Mutating a nanobody against an Rrf2 family regulator

The surface this nanobody covers is a pair of loops, flanked by helices and a little strand, on an Rrf2 family transcriptional regulator from an Omnitrophica bacterium.

Target sequence: MINKSSLLAIKALTELAQLPPGECEGAGSIAQKINAPANYLGKILQSLASRGLIISQKGKGGGFRLERSPKKIRLFDIVAAIEDTGKWSKCFLGRKQCLDSSPCHVHDQWKHVKETNIKFLEGINLYDLGK

Starting nanobody: QVQLVESGGGLVQAGGSLRLSCAASGSIDDIYGMGWYRQAPGKQRELVAVITLLDRPYYADSVEGRSTISSDNAKNTVYLQLSSLKPEDTAVYYCNANVYESYRKRKDKTYWGQGTQVTVSS

Backbone model:
Amino acid sequence: MINKSSLLAIKALTELAQLPPGECEGAGSIAQKINAPANYLGKILQSLASRGLIISQKGKGGGFRLERSPKKIRLFDIVAAIEDTGKWSKCFLGRKQCLDSSPCHVHDQWKHVKETNIKFLEGINLYDLGK
Amino acid sequence: QVQLVESGGGLVQAGGSLRLSCAASGSIDDIYGMGWYRQAPGKQRELVAVITLLDRPYYADSVEGRSTISSDNAKNTVYLQLSSLKPEDTAVYYCNANVYESYRKRKDKTYWGQGTQVTVSS
Repeated sequence: MINKSSLLAIKALTELAQLPPGECEGAGSIAQKINAPANYLGKILQSLASRGLIISQKGKGGGFRLERSPKKIRLFDIVAAIEDTGKWSKCFLGRKQCLDSSPCHVHDQWKHVKETNIKFLEGINLYDLGK
Repeated sequence: QVQLVESGGGLVQAGGSLRLSCAASGSIDDIYGMGWYRQAPGKQRELVAVITLLDRPYYADSVEGRSTISSDNAKNTVYLQLSSLKPEDTAVYYCNANVYESYRKRKDKTYWGQGTQVTVSS
């Protein structure tokens, strides 16, 4: 369901959630801890920063930190920053319009699967995951 | 607004132990770390220990091996166990809480308690 970049983003933010107050962590250090390629992670961190989930700080002791409490960062927020979650509303058969009023053969079953996945991602935050 | 109430200080003989407590109340949802600092007369306030929201502790070198910080999330309370106390540990011990200000400016804010006196006699 979620792609590899989204999984790395979740792992990276879990590391940032461990930081003591006032501290940041550099992309290289994060990449080493989560066993990710440094350049690839750097792009992921830039996407997370552009979406307001992390803050970059310059200079000595700089790097990245969470923008807000881990209790206020849902898994859905992270995944939506990395990949197109609009694809999860599409018909199983790829039809552009598969509405409740004009369903395909598996519409109700696929709707249930999509809703369950979204509810999972919306119901878990970084604090839940990291404790 | 976060309010912090310290307790557990007092007079203790060298080599003894104390357990300090800090209860947090108010707008506590955005606390991401709580810590203990101390200030001896005529000296600057210095870090003793910090614990993060995910229960990861950090200690100053001066107390490493002689202190344990822990939290009880159900009571919004942080504890500092001090052991093998020395006269040099005599100070006012302050609890603090670090809070994200995420709904406004993305600025952290630090709240402080009133402090509790620890006196270690030789």

Numbering runs sequentially along each chain, not by an antibody scheme. Among the nanobody's binding loops, CDR1 reaches target Pro21 and Lys72, CDR2 lies around target Gln18 and Tyr127, and CDR3 follows target Arg65 to Ser69. Every structure and every effect on binding here is computed, not measured. Each step mutates the baseline, the best design so far.

1. Does the Asn98Tyr/Tyr100Leu/Tyr103Gly variant retain less affinity than the starting design? Prediction: No, it holds far more, and becomes the baseline. In CDR3, Tyr98 keeps the contact with target Pro21 and also reaches Gly22, hydrogen-bonding to its backbone. Binder Leu100 still covers target Leu66 to Arg68, and binder Gly103 makes a backbone hydrogen bond to target Glu67, where tyrosine had no lasting contact. In CDR1, the backbones of Asp29 and Ile31 now bond to target Ser69, and Asp29 forms a salt bridge with target Lys71. The mutations together may let both loops seat better.

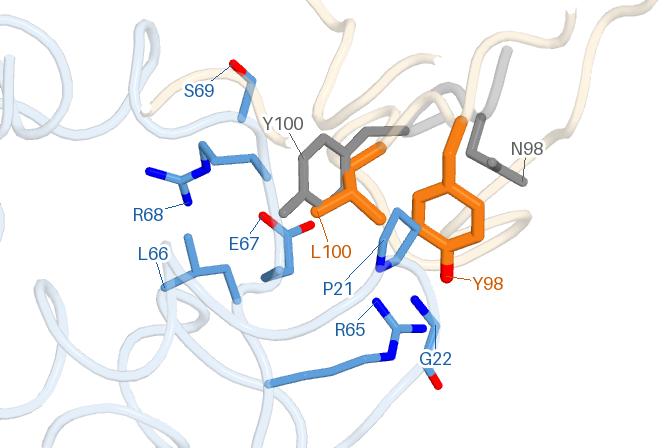
Tyr100Leu and Asn98Tyr near target Pro21, Gly22 and Arg65 to Ser69, with old side chains gray, new ones orange and target residues blue. Each close-up shows one of several predicted models, with close polar atoms joined by dashes; the text counts only contacts that most of the models share.

2. Is binding better after Tyr58Phe/Leu100Val/Ser102Asp, or not? Prediction: It is far worse, and the baseline stands. Lacking the hydroxyl, CDR2 Phe58 loses the hydrogen bond to the backbone of target Gln18. In CDR3, the shorter Val100 reaches only target Arg68, and Asp102 gives up serine's bonds to target Glu67 and Arg68, perhaps repelled by the glutamate. CDR1's new bonds vanish too.

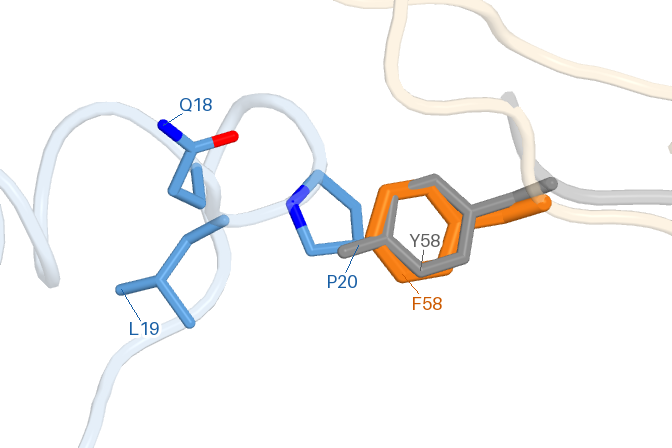
Tyr58Phe beside target Gln18, Leu19 and Pro20.

3. Might the Gly33Ala/Leu53Val/Pro57Lys variant be expected to bind more poorly? Prediction: No, it should bind better, and all three mutations carry forward. CDR1 Ala33 lays a methyl group on target Pro21, which glycine did not engage, and neighbouring Tyr32 gains contact with target Pro70. In CDR2, Val53 keeps target Pro70 and Tyr127 but releases Lys71, while position 57 has no stable partner before or after. Closer packing on the target's prolines plausibly explains the gain.

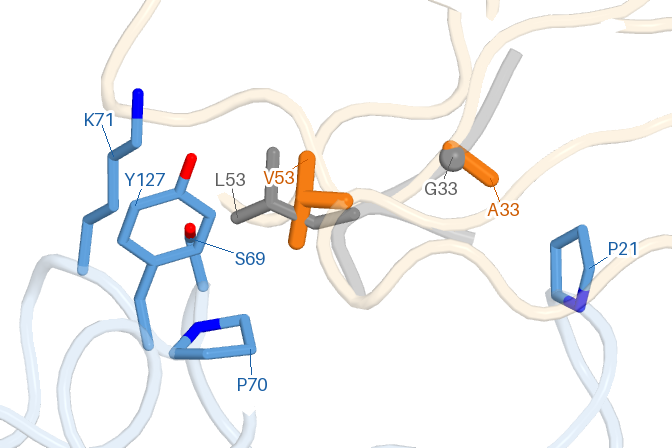
Leu53Val and Gly33Ala with target Pro21, Pro70, Lys71 and Tyr127.

4. Does Leu54Ala/Arg56Phe/Leu100Phe leave binding intact? Prediction: No, it impairs binding severely and is dropped. The variant cannot be placed reliably, so we reason from the baseline. There, CDR2 Leu54 rests on target Ala17, Tyr127 and Gly130, and binder Arg56 hydrogen-bonds to target Gln18. Alanine would fill less space, and phenylalanine cannot make that bond. A ring at binder position 100 may also fit poorly against target Leu66 and Arg68.

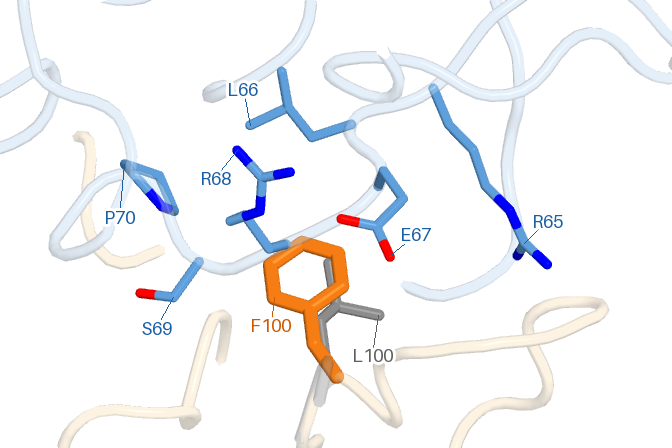
Leu100Phe against target Arg65 to Pro70.

5. Which label suits Asp30Glu/Ile31Tyr/Ala33Glu: beneficial, detrimental or neutral? Prediction: Strongly detrimental, so the baseline stays. No trustworthy complex emerges. In the baseline's CDR1, Asp30 pairs with target Lys72, the Ile31 backbone bonds to target Ser69, and Ala33 touches target Pro21. Pressing a charged glutamate against that proline looks costly, though the other mutations may contribute.

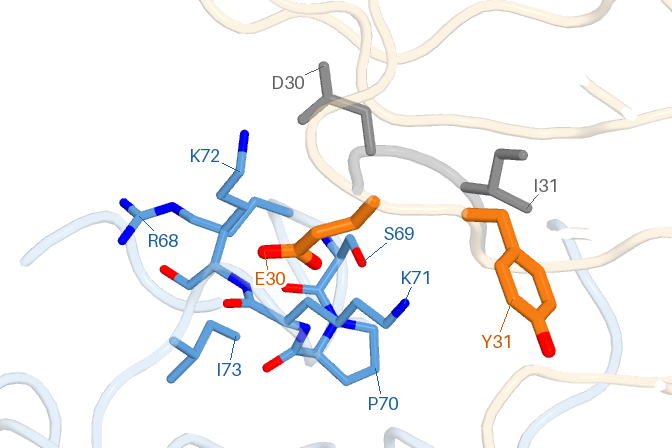
Asp30Glu and Ile31Tyr, laid onto the earlier design's pose, near target Arg68 to Ile73.

6. Would Ile31Phe/Leu54Pro/Tyr98His help or hurt the interaction? Prediction: It would hurt greatly, and nothing is kept. The binding geometry becomes uncertain. Histidine in CDR3 may be too short to reproduce tyrosine's bond to target Gly22, proline may distort CDR2 near target Ala17, and phenylalanine adds bulk where CDR1 meets target Ser69.

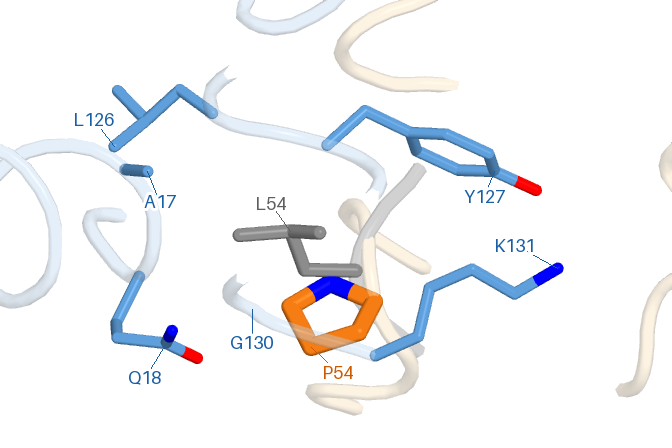
Leu54Pro, laid onto the earlier design's pose, with target Ala17, Gln18, Tyr127 and Gly130.

7. Does the Leu100Val/Lys107Arg/Asp108His variant retain less affinity than the baseline? Prediction: Yes, far less, and it is set aside. Its own contacts cannot be read with confidence. In the baseline's CDR3, Lys107 pairs with target Glu67 and Asp108 with target Arg65. Arginine preserves the positive charge, but histidine removes the negative one, and valine probably covers less of target Leu66 and Arg68 than leucine does.

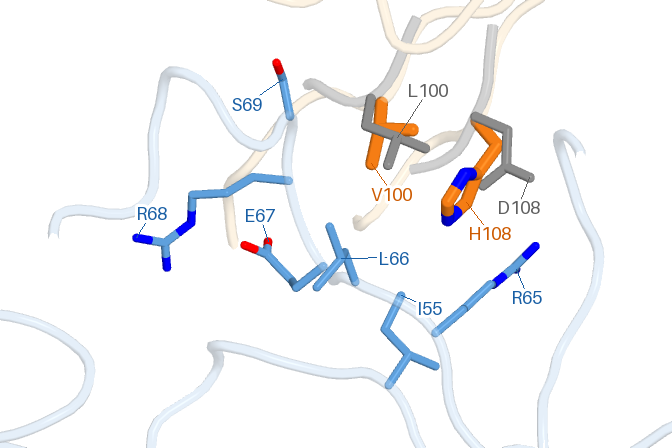
Leu100Val and Asp108His near target Ile55 and Arg65 to Ser69.

8. Is binding better after Leu54Val/Arg56Lys/Ser102Gly, or not? Prediction: Better, yes, and this is the new baseline. CDR2 Val54 keeps target Ala17 and Gly130 and trades Tyr127 for Gln18. Binder Lys56 still leans on that glutamine, without arginine's hydrogen bond. In CDR3, Gly102 surrenders serine's bonds to target Glu67 and Arg68, yet Leu100 gains a backbone-to-backbone hydrogen bond with target Ser69. Glycine's flexibility may let the loop settle enough to repay those losses.

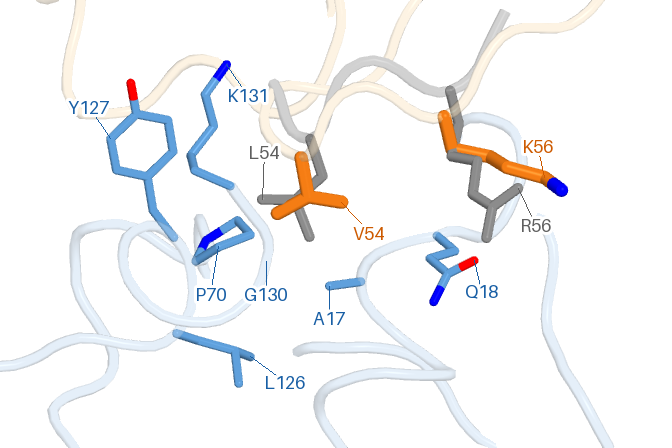
Leu54Val and Arg56Lys with target Ala17, Gln18, Tyr127 and Gly130.

9. Might the Thr52Asn/Gly103Ser/Lys107Gly variant be expected to bind more poorly? Prediction: Yes, poorer binding is expected, and the baseline holds. CDR2 Asn52 bonds to the backbone of target Ala17, a residue that threonine only grazed. However, CDR3 Ser103 loses glycine's bond to target Glu67, and binder Leu100 loses its bond to target Ser69. Binder position 107 has no lasting contact in either design. The disturbance of CDR3 seems to outweigh the new bond.

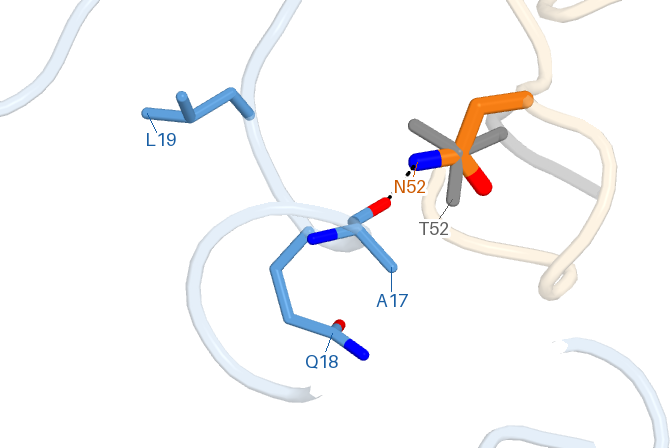
Thr52Asn beside target Ala17, Gln18 and Leu19.

10. Does Ile31Arg/Leu100Ile/Gly102Leu leave binding intact? Prediction: No, binding suffers badly, and the variant is discarded. It finds no dependable position on the target. Binder Ile31 and Leu100 both hold target Ser69 through their backbones in the baseline, while binder Gly102 skims the same loop. New side chains could upset those bonds indirectly, as isoleucine might by branching close to the main chain.

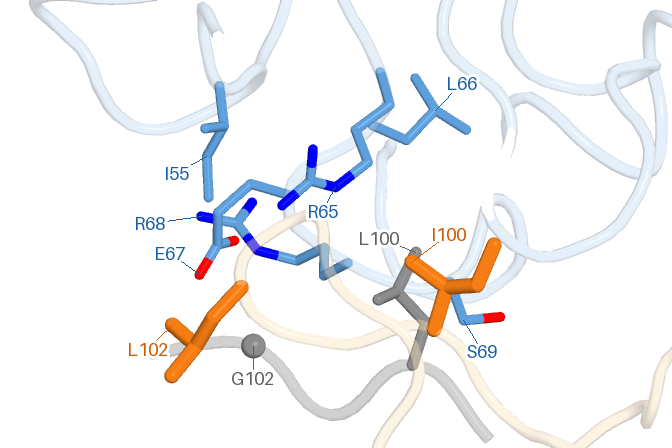
Leu100Ile and Gly102Leu near target Ile55 and Arg65 to Ser69.

11. Is Asp55Met/Leu100Phe/Gly102Leu beneficial, detrimental or neutral? Prediction: Highly detrimental, leaving the baseline unchanged. CDR3 Phe100 spreads over target Leu66 to Ser69 but lacks leucine's backbone bond, and binder Met55 and Leu102 find no steady partner. In CDR1, Asp29 lets go of target Lys71 and Ile31 of target Ser69. The added CDR3 bulk may prop the nanobody away from this loop.

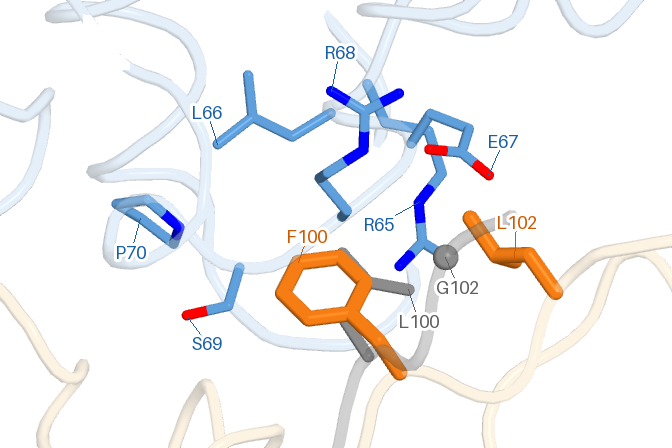
Leu100Phe and Gly102Leu with target Arg65 to Pro70.

12. Would Val54Pro/Gly102Leu/Arg106Ile help or hurt the interaction? Prediction: It would hurt a great deal, and is not carried on. With no credible arrangement to inspect, we can only infer why. Proline may bend CDR2 away from target Ala17, Gln18 and Gly130. In CDR3, leucine removes glycine's freedom, and isoleucine lacks the reach and charge of Arg106, which lies along target Ile55 and Glu67.

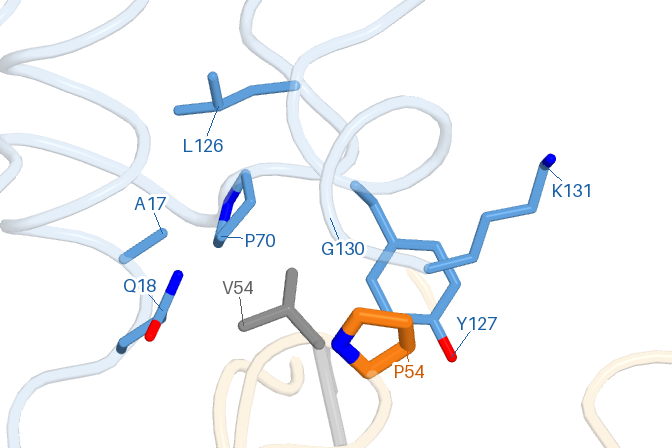
Val54Pro among target Ala17, Gln18, Pro70 and Gly130.

13. Does the Tyr58Ile/Gly103Ala/Arg106Tyr variant retain less affinity than the baseline? Prediction: Yes, much less, so it is dropped. CDR2 Ile58 touches target Pro20 but loses Leu19 and the bond to the Gln18 backbone. In CDR3, Ala103 preserves the backbone bond to target Glu67, while Tyr106 keeps only target Ile55. The salt bridge from binder Asp29 to target Lys71 also breaks. As in step 2, losing Tyr58 is a likely contributor.

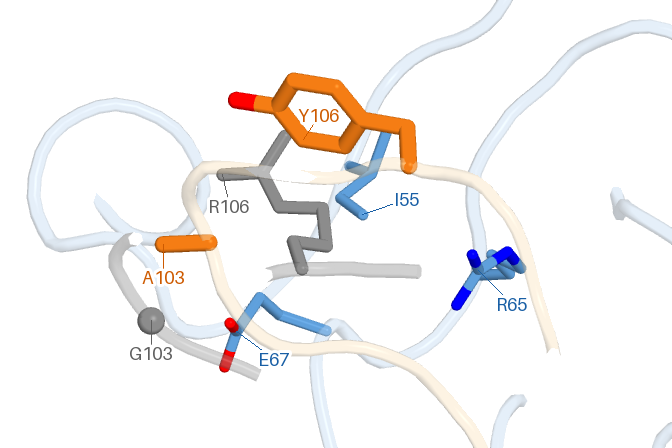
Arg106Tyr and Gly103Ala near target Ile55, Arg65 and Glu67, with the old binder laid onto the new pose.

14. Is binding better after Asp29Glu/Lys56Gln/Tyr58Val, or not? Prediction: It is much worse, and the baseline remains. The modelled complex is too doubtful to supply new contacts. Valine cannot replace the bond from binder Tyr58 to target Gln18, the residue on which binder Lys56 also rests. In CDR1, Glu29 keeps aspartate's charge, but its extra length may misalign the pairing with target Lys71.

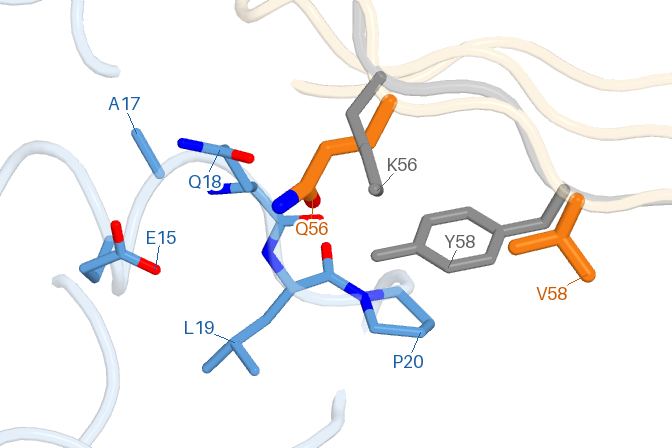
Tyr58Val and Lys56Gln, laid onto the earlier design's pose, near target Glu15 and Ala17 to Pro20.

15. Might the Tyr98Arg/Leu100Met/Gly102Ser variant be expected to bind more poorly? Prediction: Yes, far more poorly, and it is not kept. Where it sits is unclear. In CDR3, arginine removes the ring lying on target Pro21 and Gly22, and methionine changes the shape facing target Leu66 to Arg68. Serine seems a less likely culprit, since earlier baselines carry it at position 102.

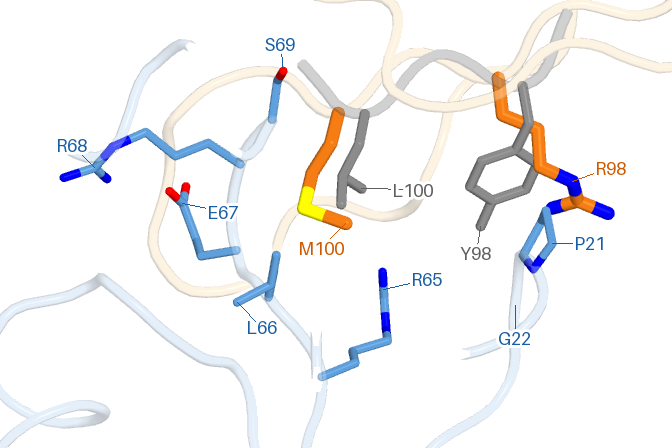
Leu100Met and Tyr98Arg with target Pro21, Gly22 and Arg65 to Ser69.

16. Does Lys56Trp/Gly102Gln/Gly103Asn leave binding intact? Prediction: No, it weakens binding sharply, and the baseline stands. CDR2 Trp56 meets target Pro20 in place of Gln18. In CDR3, Gln102 gains contact with target Arg68, but Asn103 loses the backbone bond to target Glu67. Binder Val53 and Val54 add packing, while binder Asp29 parts from target Lys71. Extra packing apparently cannot make up for the lost polar links.

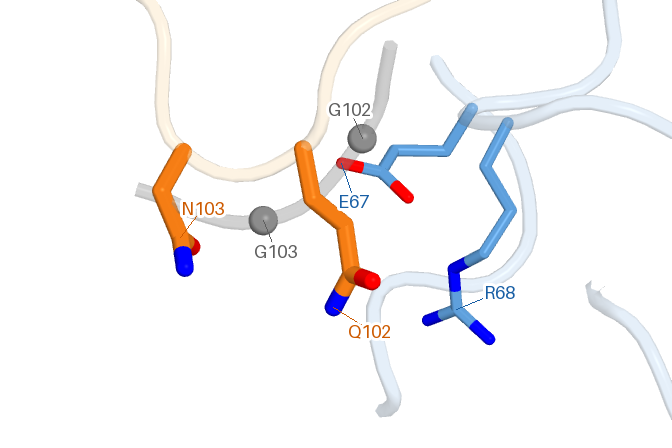
Gly102Gln and Gly103Asn beside target Glu67 and Arg68.

17. Which label fits Tyr58Arg/Tyr98Arg/Leu100Ile: beneficial, detrimental or neutral? Prediction: Very detrimental, so the baseline is retained. No convincing bound structure appears. In the baseline, these CDR2 and CDR3 tyrosines each cover a target proline and hydrogen-bond to nearby backbone, a double role that flexible, charged arginine probably fills poorly. Isoleucine may also disturb the fit beside target Ser69.

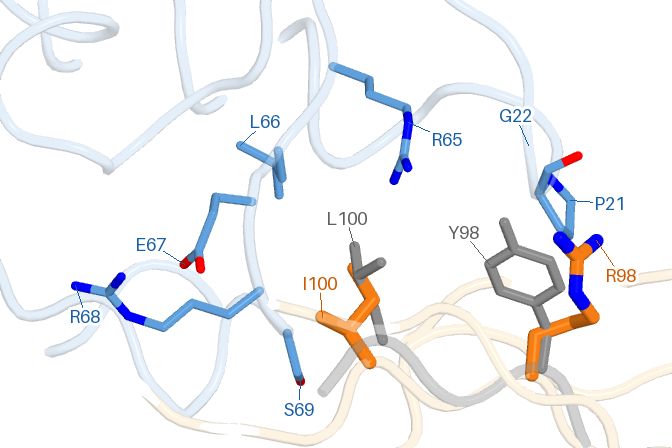
Leu100Ile and Tyr98Arg, laid onto the earlier design's pose, with target Pro21, Gly22 and Arg65 to Ser69.

The best design is the one from step 8, which also carries the mutations of steps 1 and 3. Its interface is modelled with confidence, and it is predicted to bind far better than the start.

Final nanobody: QVQLVESGGGLVQAGGSLRLSCAASGSIDDIYAMGWYRQAPGKQRELVAVITVVDKKYYADSVEGRSTISSDNAKNTVYLQLSSLKPEDTAVYYCNAYVLEGGRKRKDKTYWGQGTQVTVSS

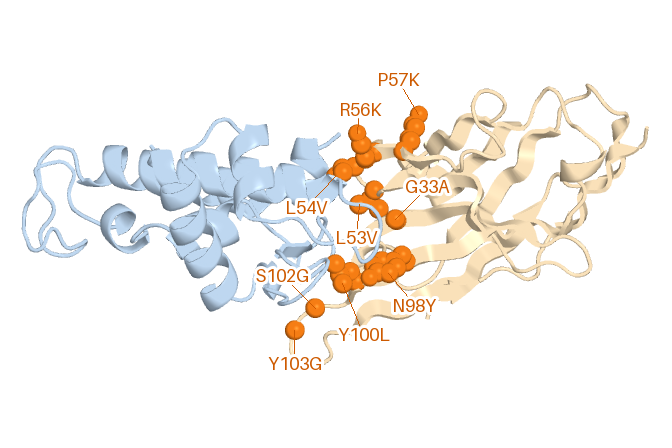
The whole final complex, with the target pale blue, the binder pale orange and side chains that differ from the start as orange spheres.

What, then, does this target want? Mutations always come in threes here, so preferences at single positions are inferences. Along target Leu16 to Gly22, the predictions favor tyrosines at binder positions 32, 58 and 98, which combine packing on prolines with hydrogen bonds to exposed backbone. Compact nonpolar side chains fill in around them: binder Ala33 and Val50 on target Pro21, binder Val53 on target Pro70 and Tyr127, and binder Val54 by target Ala17 and Gly130.

Along target Arg65 to Lys72, the predictions favor a close backbone approach, with leucine at binder position 100 and glycines at 102 and 103. Binder aspartates 29, 30 and 108 answer the charges of target Lys71, Lys72 and Arg65, respectively. The Asp29 salt bridge is missing from every sharply poorer variant whose contacts can be read.

The predictions disfavor designs that replace binder Tyr58, Tyr98 or Leu100, even conservatively, that put proline at position 54, or that add bulk at 102 and 103. They also disfavor new contacts bought at the expense of the backbone hydrogen bonds to target Glu67 and Ser69.